User: The target is a DUF551 domain-containing protein from Gallionellaceae.

Target sequence: MNAVERLQLAQVADYCVRWLKVNGIKVQRVEGDTEQPCIIVKHNAMCDLFEGIVLAYERSQHGERRYGWVYRHGCQIKWVVPAPNPHQVGRMA

Starting binder sequence: MPRRLSREARDWLLEVAALAAQYRGSGFASPEETWERAMRRLRLSPAEREAYEPLFQRRYRRKLAA

A model of the two together, with the target as the first chain:
């Protein structure tokens, strides 16, 4: 990927970060690779309002860790799903 | 018979209402659209929607007044 393409990806990420902040979602960091920006956010209830949330998990020596993510504004927006898991556990008492 | 929301789901709904009020006019959804998305996420039945909409609206108005 050339320097112009890297600049374009940075501009895309900047827009998405600003959009997330306006929507009350705290950005923790931006992770870049050569394909698309990945924006790591702190989960809050606004994250749960995205449509089309993809749930994934990662098993490791430290236990199971679950992620939710969506694509918006040319970026992957990703968060760690808290415990209890608001996307998979029963919502009724 | 309609079931009650869990404490976690109720707390989540109240957080959504407060955030919607805080970011009103700069966020991606009106309070009406935010409520609609919350209803879909919680899969509320019509009876549950009637039961919980006042809770959402009261928290929203309280946050606006703060």
């Amino acid at each position: 990927m050339n320097a112009v393409e890297r600049l374009q990806l940075a501009q895309v990420a900047d827009y998405c970060v600003r959009w997330l902040k306006v929507n009350g979602i705290k950005v923790q960091r931006v992770e870049g690779d050569t394909e698309q920006p990945c924006i790591i956010v702190k989960h809050n209830a606004m994250c749960d309002l995205f449509e089309g949330i993809v749930l994934a998990y990662e098993r490791s020596q430290h236990g199971e860790r679950r992620y939710g993510w969506v694509y918006r504004h040319g970026c992957q927006i990703k968060w760690v799903v808290p415990a209890p898991n608001p996307h998979q556990v029963g919502r009724m008492a | 018979m309609p079931r009650r929301l869990s404490r976690e789901a109720r707390d989540w709904l109240l957080e959504v209402a407060a955030l919607a009020a805080q970011y009103r006019g700069s966020g991606f959804a009106s309070p009406e659209e935010t409520w609609e998305r919350a209803m879909r996420r919680l899969r509320l039945s019509p009876a549950e929607r009637e039961a919980y909409e006042p809770l959402f609206q009261r928290r929203y108005r309280r946050k606006l007044a703060a």

Model: Every structure and every effect on binding described here is computed rather than measured.

User: What does the binder mutation T34->I do?

Model: T34->I underperforms the starting design in silico. It replaces a small polar side chain in helix 2 with a hydrophobic one, but neither version docks reliably, so contacts cannot explain the result. The start remains the working design.

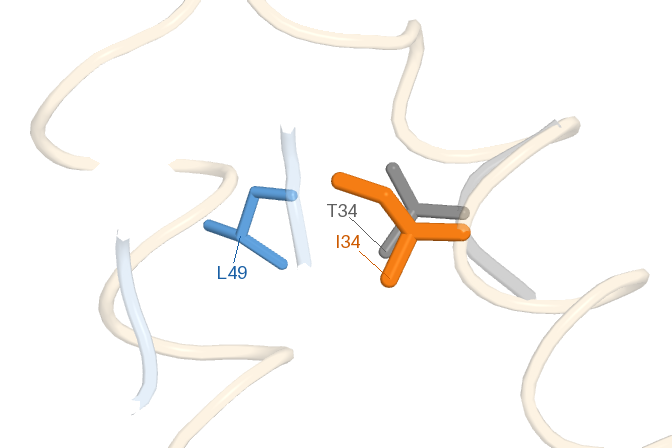
T34->I near target L49, with the old binder laid onto the new pose, the old side chain gray, the new one orange and the target blue. The close-ups each come from a single predicted structure, whose polar contacts are dashed; the text follows the consensus of the predictions, so the two can differ.

User: What about A9->K, L42->Y and L44->V together?

Model: This variant also underperforms. Its mutations fall in helix 1, helix 2 and a loop, respectively, and there is still no dependable placement on the target to interpret.

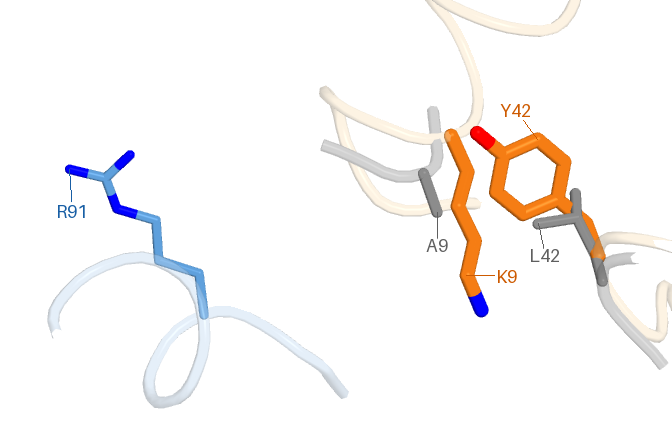
L42->Y and A9->K, with target R91.

User: And L19->I, W35->F and R41->F?

Model: Together they outperform the start in silico and become the working design. A defined pose appears: I19 in helix 1 rests against target N44 and M46, while F41 in helix 2 meets target D48, P86 and H87. Binder F35 makes no lasting contact. An aromatic ring plausibly suits the proline and histidine surfaces, though no single mutation can take the credit.

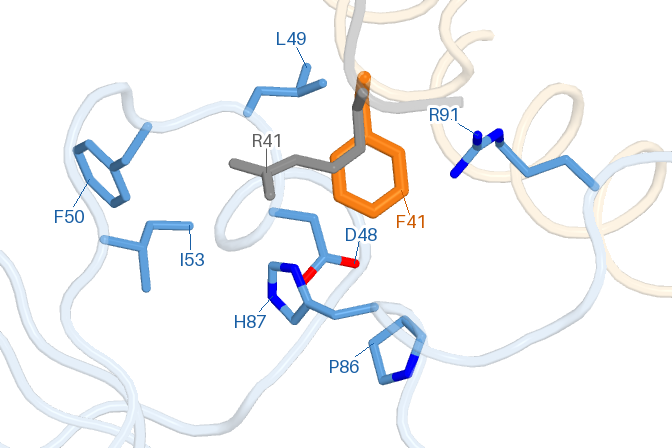
R41->F among target residues including D48, P86 and H87.

User: How does S26->D fare?

Model: S26->D underperforms the working design by a wide margin. The loop serine lies against target V22, and with aspartate the binder loses its reliable pose. A charge may be costly beside that hydrophobic side chain, so serine stays.

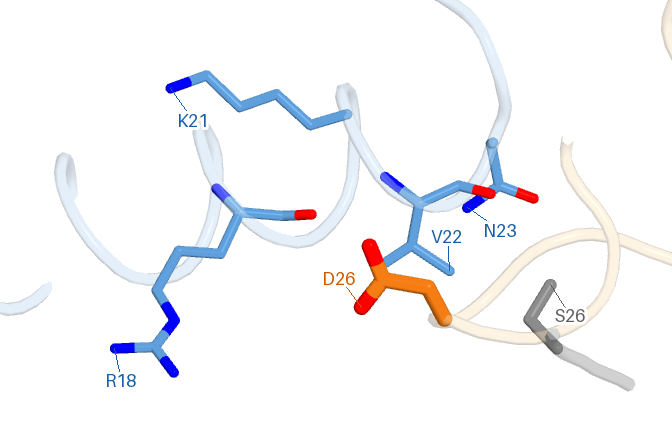
S26->D laid onto the earlier pose, near target R18, K21, V22 and N23.

User: What happens with Y23->S and A29->G?

Model: The pair strongly outperforms the working design in silico and is carried forward. Both sit in the binder's loop after helix 1. Where Y23 leans on target G24, S23 meets target N23 and hydrogen-bonds to the backbone of target V22. Binder G29 gives up alanine's marginal contact with target N23.

Their neighbors gain hydrogen bonds too: the backbones of binder R24 and G25 bond to the backbone of target V22, and that of binder S26 to target N23. Smaller residues may let the loop settle closer, although their separate contributions are unknown.

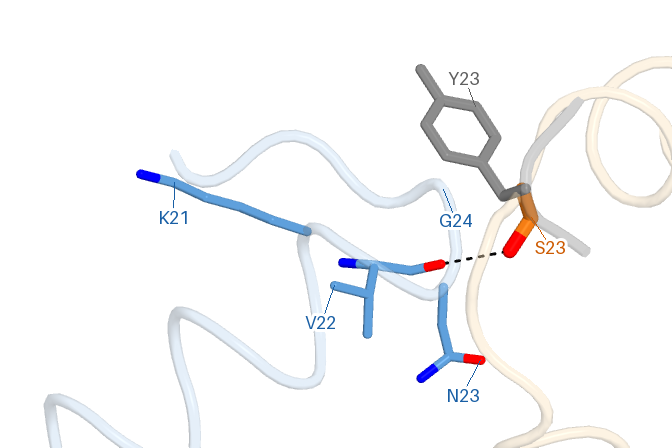
Y23->S beside target K21, V22, N23 and G24.

User: What does T34->I do in this background?

Model: Here T34->I outperforms the working design, and it is kept. Threonine grazes target M46 and L49, and isoleucine only L49, so the contacts do not explain the gain. Since the same mutation underperforms in the starting design, its effect evidently depends on the rest of the binder.

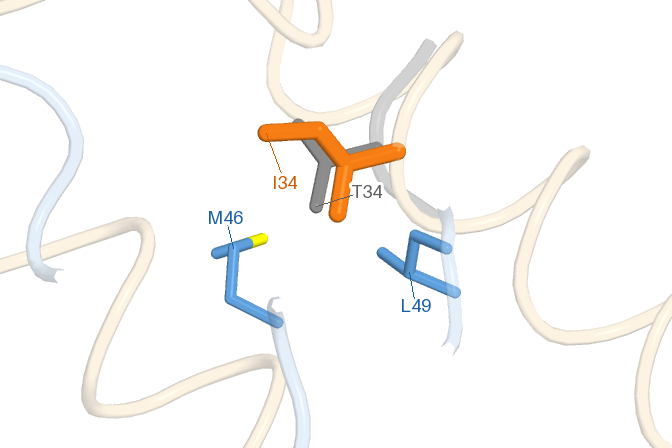
T34->I with target M46 and L49.

User: How about I19->T with R24->M?

Model: That combination underperforms in silico and is dropped. Binder I19 covers target G24, N44 and M46, whereas threonine loses N44. In the loop, M24 retains arginine's backbone hydrogen bond to target V22. Reduced packing by the smaller, more polar threonine is a possible cause, but removing the arginine could also matter.

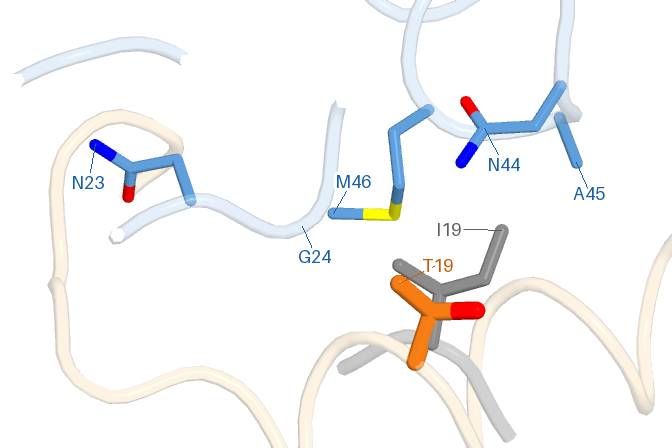
I19->T near target residues including G24, N44 and M46.

User: What comes of S6->Q, E15->A and R37->M?

Model: The variant underperforms badly, with no trustworthy pose. In the working design, loop residue S6 only brushes target V89 and G90, but E15 in helix 1 and R37 in helix 2 hydrogen-bond to the backbones of target A45 and L49, respectively. Alanine and methionine side chains cannot make those bonds, which may account for the loss.

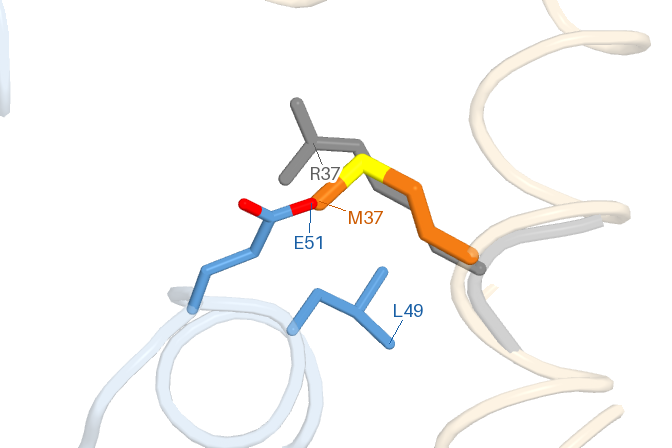
R37->M laid onto the earlier pose, with target L49 and E51.

User: And E15->M with R43->Y?

Model: These two underperform the working design. Binder M15 still touches target A45 but lacks glutamate's hydrogen bond to its backbone. In a binder loop, Y43 lies against target R91, replacing an arginine that puts like charges close together. That looks helpful, so the lost bond may outweigh it, though neither mutation appears alone.

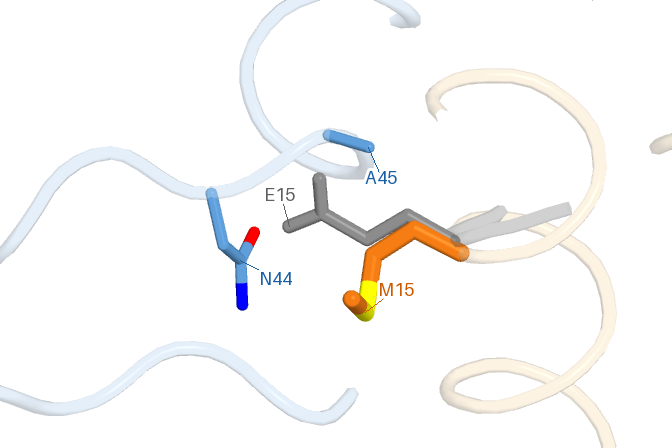
E15->M beside target N44 and A45.

User: What is the effect of F28->I?

Model: F28->I underperforms heavily in silico. From the binder's loop, phenylalanine nestles among target W19, N23, I25, M46, L49 and F50, a largely hydrophobic patch. Isoleucine reaches only N23 and M46, and the pose shifts. Binder R4 and S6 gain hydrogen bonds to the target's tail, while binder V16, S23 and R24 lose contacts with target A45, N23 and V22. The shorter, branched side chain probably cannot fill the space the ring occupies.

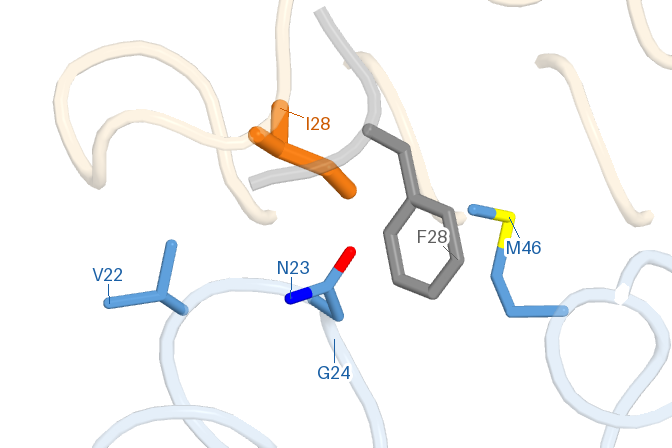
F28->I with target V22, N23, G24 and M46, the old binder laid onto the new pose.

User: How do V16->L and R37->H do?

Model: They underperform by a large margin, and the binder slides. L16 in helix 1 meets target D48 instead of A45. H37 trades arginine's bond to the target L49 backbone for one to D48, and also touches target I53 and L55. Despite new contacts from binder I19 and G27, W12 loses its packing against target A45 and L49, and E15 its hydrogen bond. The new arrangement apparently fails to repay those losses.

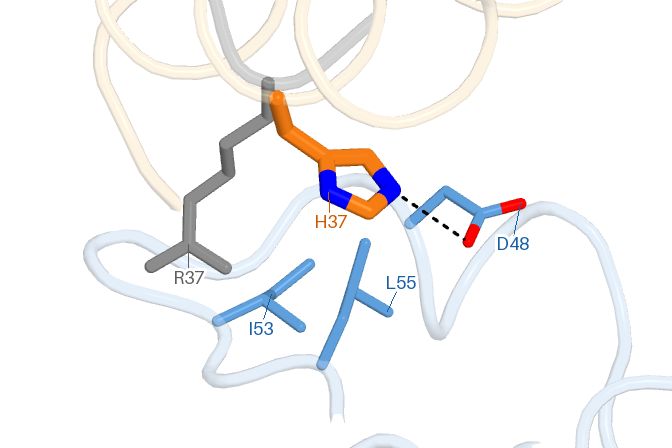
R37->H with target D48, I53 and L55, the old binder laid onto the new pose.

User: What about I34->E, R37->P and L44->F?

Model: In silico, this set greatly underperforms and cannot be placed with confidence. Proline removes binder R37's hydrogen bond to target L49 and may distort helix 2, while glutamate puts a charge where I34 skims that same leucine. Binder L44 has no stable contact to lose. The blame cannot be assigned to one mutation.

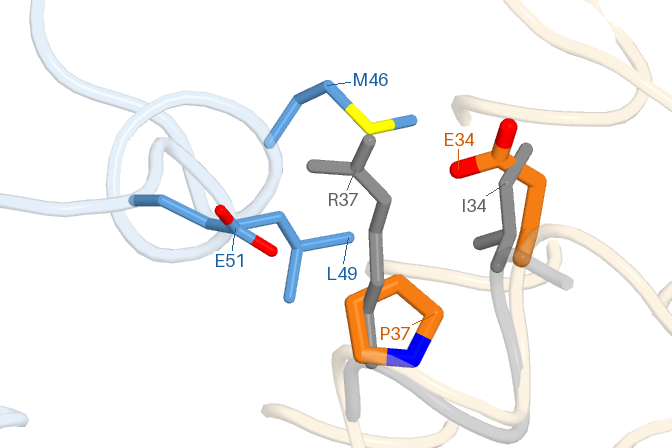
R37->P and I34->E laid onto the earlier pose, near target M46, L49 and E51.

User: And A9->E, G25->A and R40->A?

Model: This variant underperforms. Binder E9 sits more closely against target V89 than alanine does, and A40 loses a faint contact with target E51. In the binder's loop, positions 24 and 25 both lose their backbone hydrogen bonds to target V22. Glycine permits backbone shapes that alanine disfavors, so G25->A is a reasonable suspect.

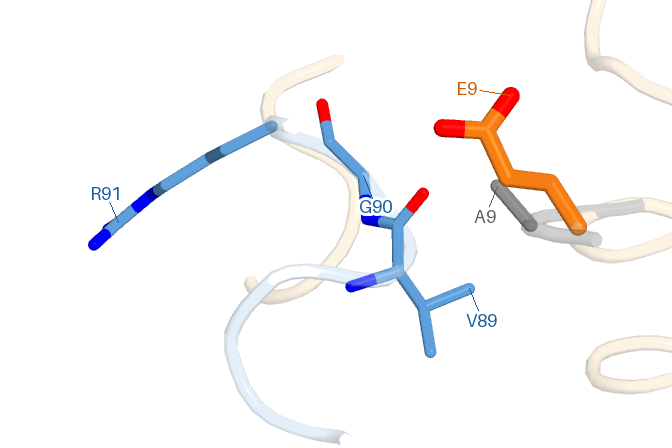
A9->E beside target V89, G90 and R91.

User: What does L42->I change?

Model: L42->I performs about level with the working design. Isoleucine in helix 2 reaches target G90, where leucine has no persistent contact, but this brings no predicted advantage. Leucine stays.

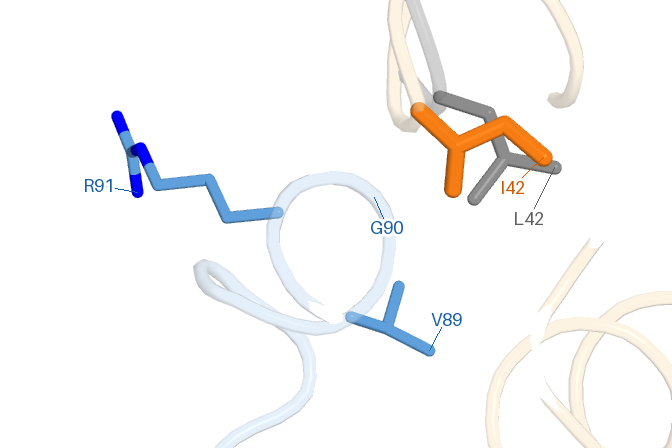
L42->I near target V89, G90 and R91.

User: How does a variant with F28->M, R37->D and F41->L compare?

Model: It underperforms severely in silico and adopts a different pose. Binder M28 has no consistent partner, D37 grazes target A3, and L41 lies against target A3 and L7. Removing both aromatic rings and reversing the arginine's charge probably leaves too little to hold the original site.

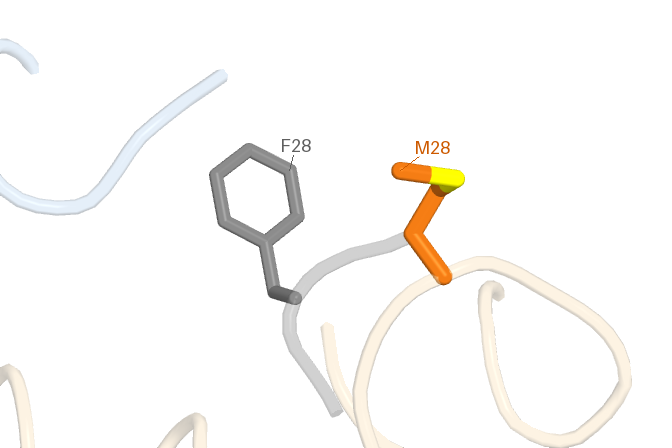
F28->M, with the old binder laid onto the new pose and no target residue close enough to draw.

User: What about R4->M and A38->G?

Model: The pair underperforms. Binder loop position 4 loses a light touch on target A93, while position 38 skims target L49 either way. These small differences explain little, though glycine may make helix 2 less stable.

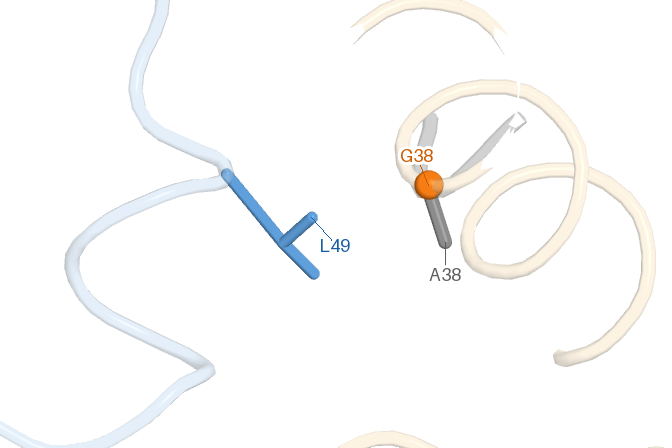
A38->G beside target L49.

User: What happens with W12->Y?

Model: W12->Y sharply underperforms the working design. Tryptophan in helix 1 spans target A45, D48 and L49 and hydrogen-bonds to D48. Tyrosine bonds to the A45 backbone instead and no longer reaches L49. Binder V16 also loses target A45, and F41 loses target P86. The larger indole seems to combine coverage and hydrogen-bond geometry in a way tyrosine cannot, even though both are aromatic.

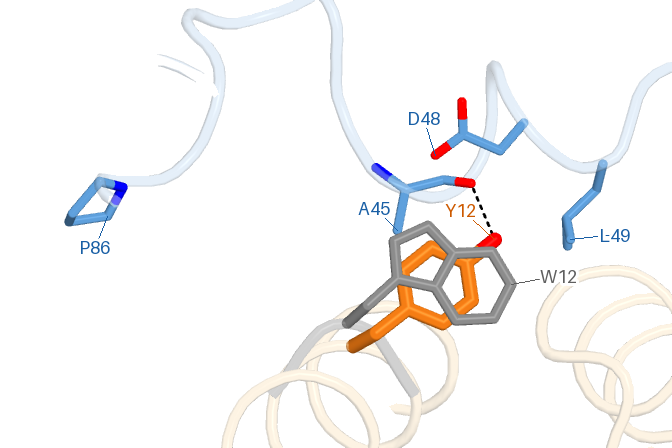
W12->Y with target A45, D48, L49 and P86.

User: And A9->L, W12->V and S23->T?

Model: These underperform by a long way in silico, leaving no reliable pose. Beforehand, binder A9 brushes target V89 and G90, S23 meets target N23, and W12 covers the target helix around D48. Valine offers neither tryptophan's broad surface nor its hydrogen bond. That fits the result with tyrosine, though the other mutations may contribute.

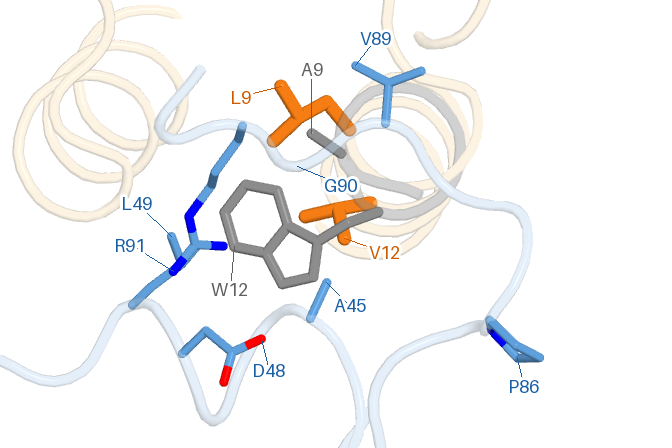
W12->V and A9->L laid onto the earlier pose, with target residues including A45, D48, L49 and V89.

User: How does L42->Q fare?

Model: L42->Q roughly matches the working design and is not adopted. Glutamine lightly touches target P86, G90 and R91, whereas leucine has no regular partner. Together with the isoleucine result, this suggests a tolerant position at the edge of the interface.

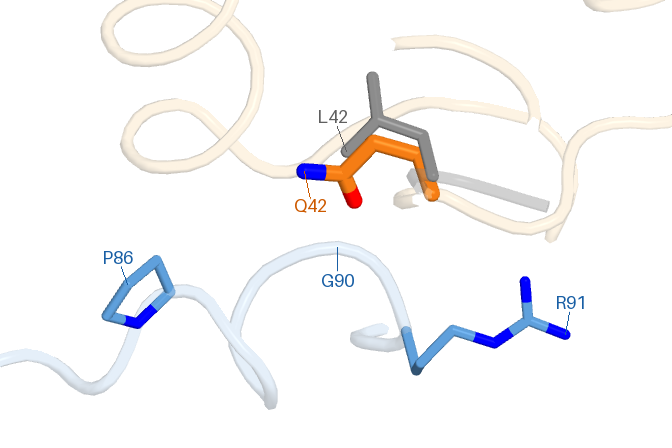
L42->Q near target P86, G90 and R91.

User: Which design is best overall?

Model: The working design carrying L19->I, Y23->S, A29->G, T34->I, W35->F and R41->F. It far outperforms the start in silico and has a confidently predicted interface.

Final sequence: MPRRLSREARDWLLEVAAIAAQSRGSGFGSPEEIFERAMRFLRLSPAEREAYEPLFQRRYRRKLAA

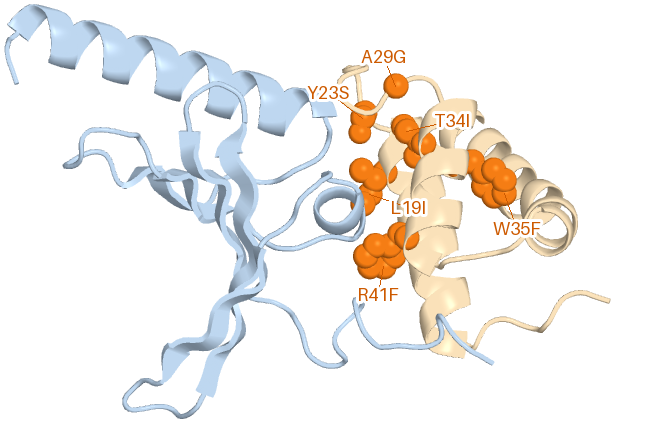
The whole final complex, with the target pale blue, the binder pale orange and side chains that differ from the start as orange spheres.

User: What does this target want from a binder?

Model: The predictions favor large aromatic side chains around the target helix bearing A45, M46, D48 and L49. Single mutations give the clearest support to binder W12, which covers that helix and hydrogen-bonds to D48, and binder F28, which fills the patch between it and target W19. Binder F41 extends the interface to target P86 and H87, while V16 and I19 add aliphatic packing, though evidence for these comes only from combined mutations.

The favored polar contacts mostly involve backbone. Binder E15 and R37 supply long side chains that reach the main chain of target A45 and L49. The binder's loop from S23 to G27, rich in serine and glycine, lays its own backbone against target V22 and N23.

The predictions argue against shrinking binder W12 or F28 and against aspartate at position 26. Less directly, they discourage enlarging G25 or replacing E15 and R37. An added contact at the rim, as at binder position 42, is not enough by itself to improve predicted binding.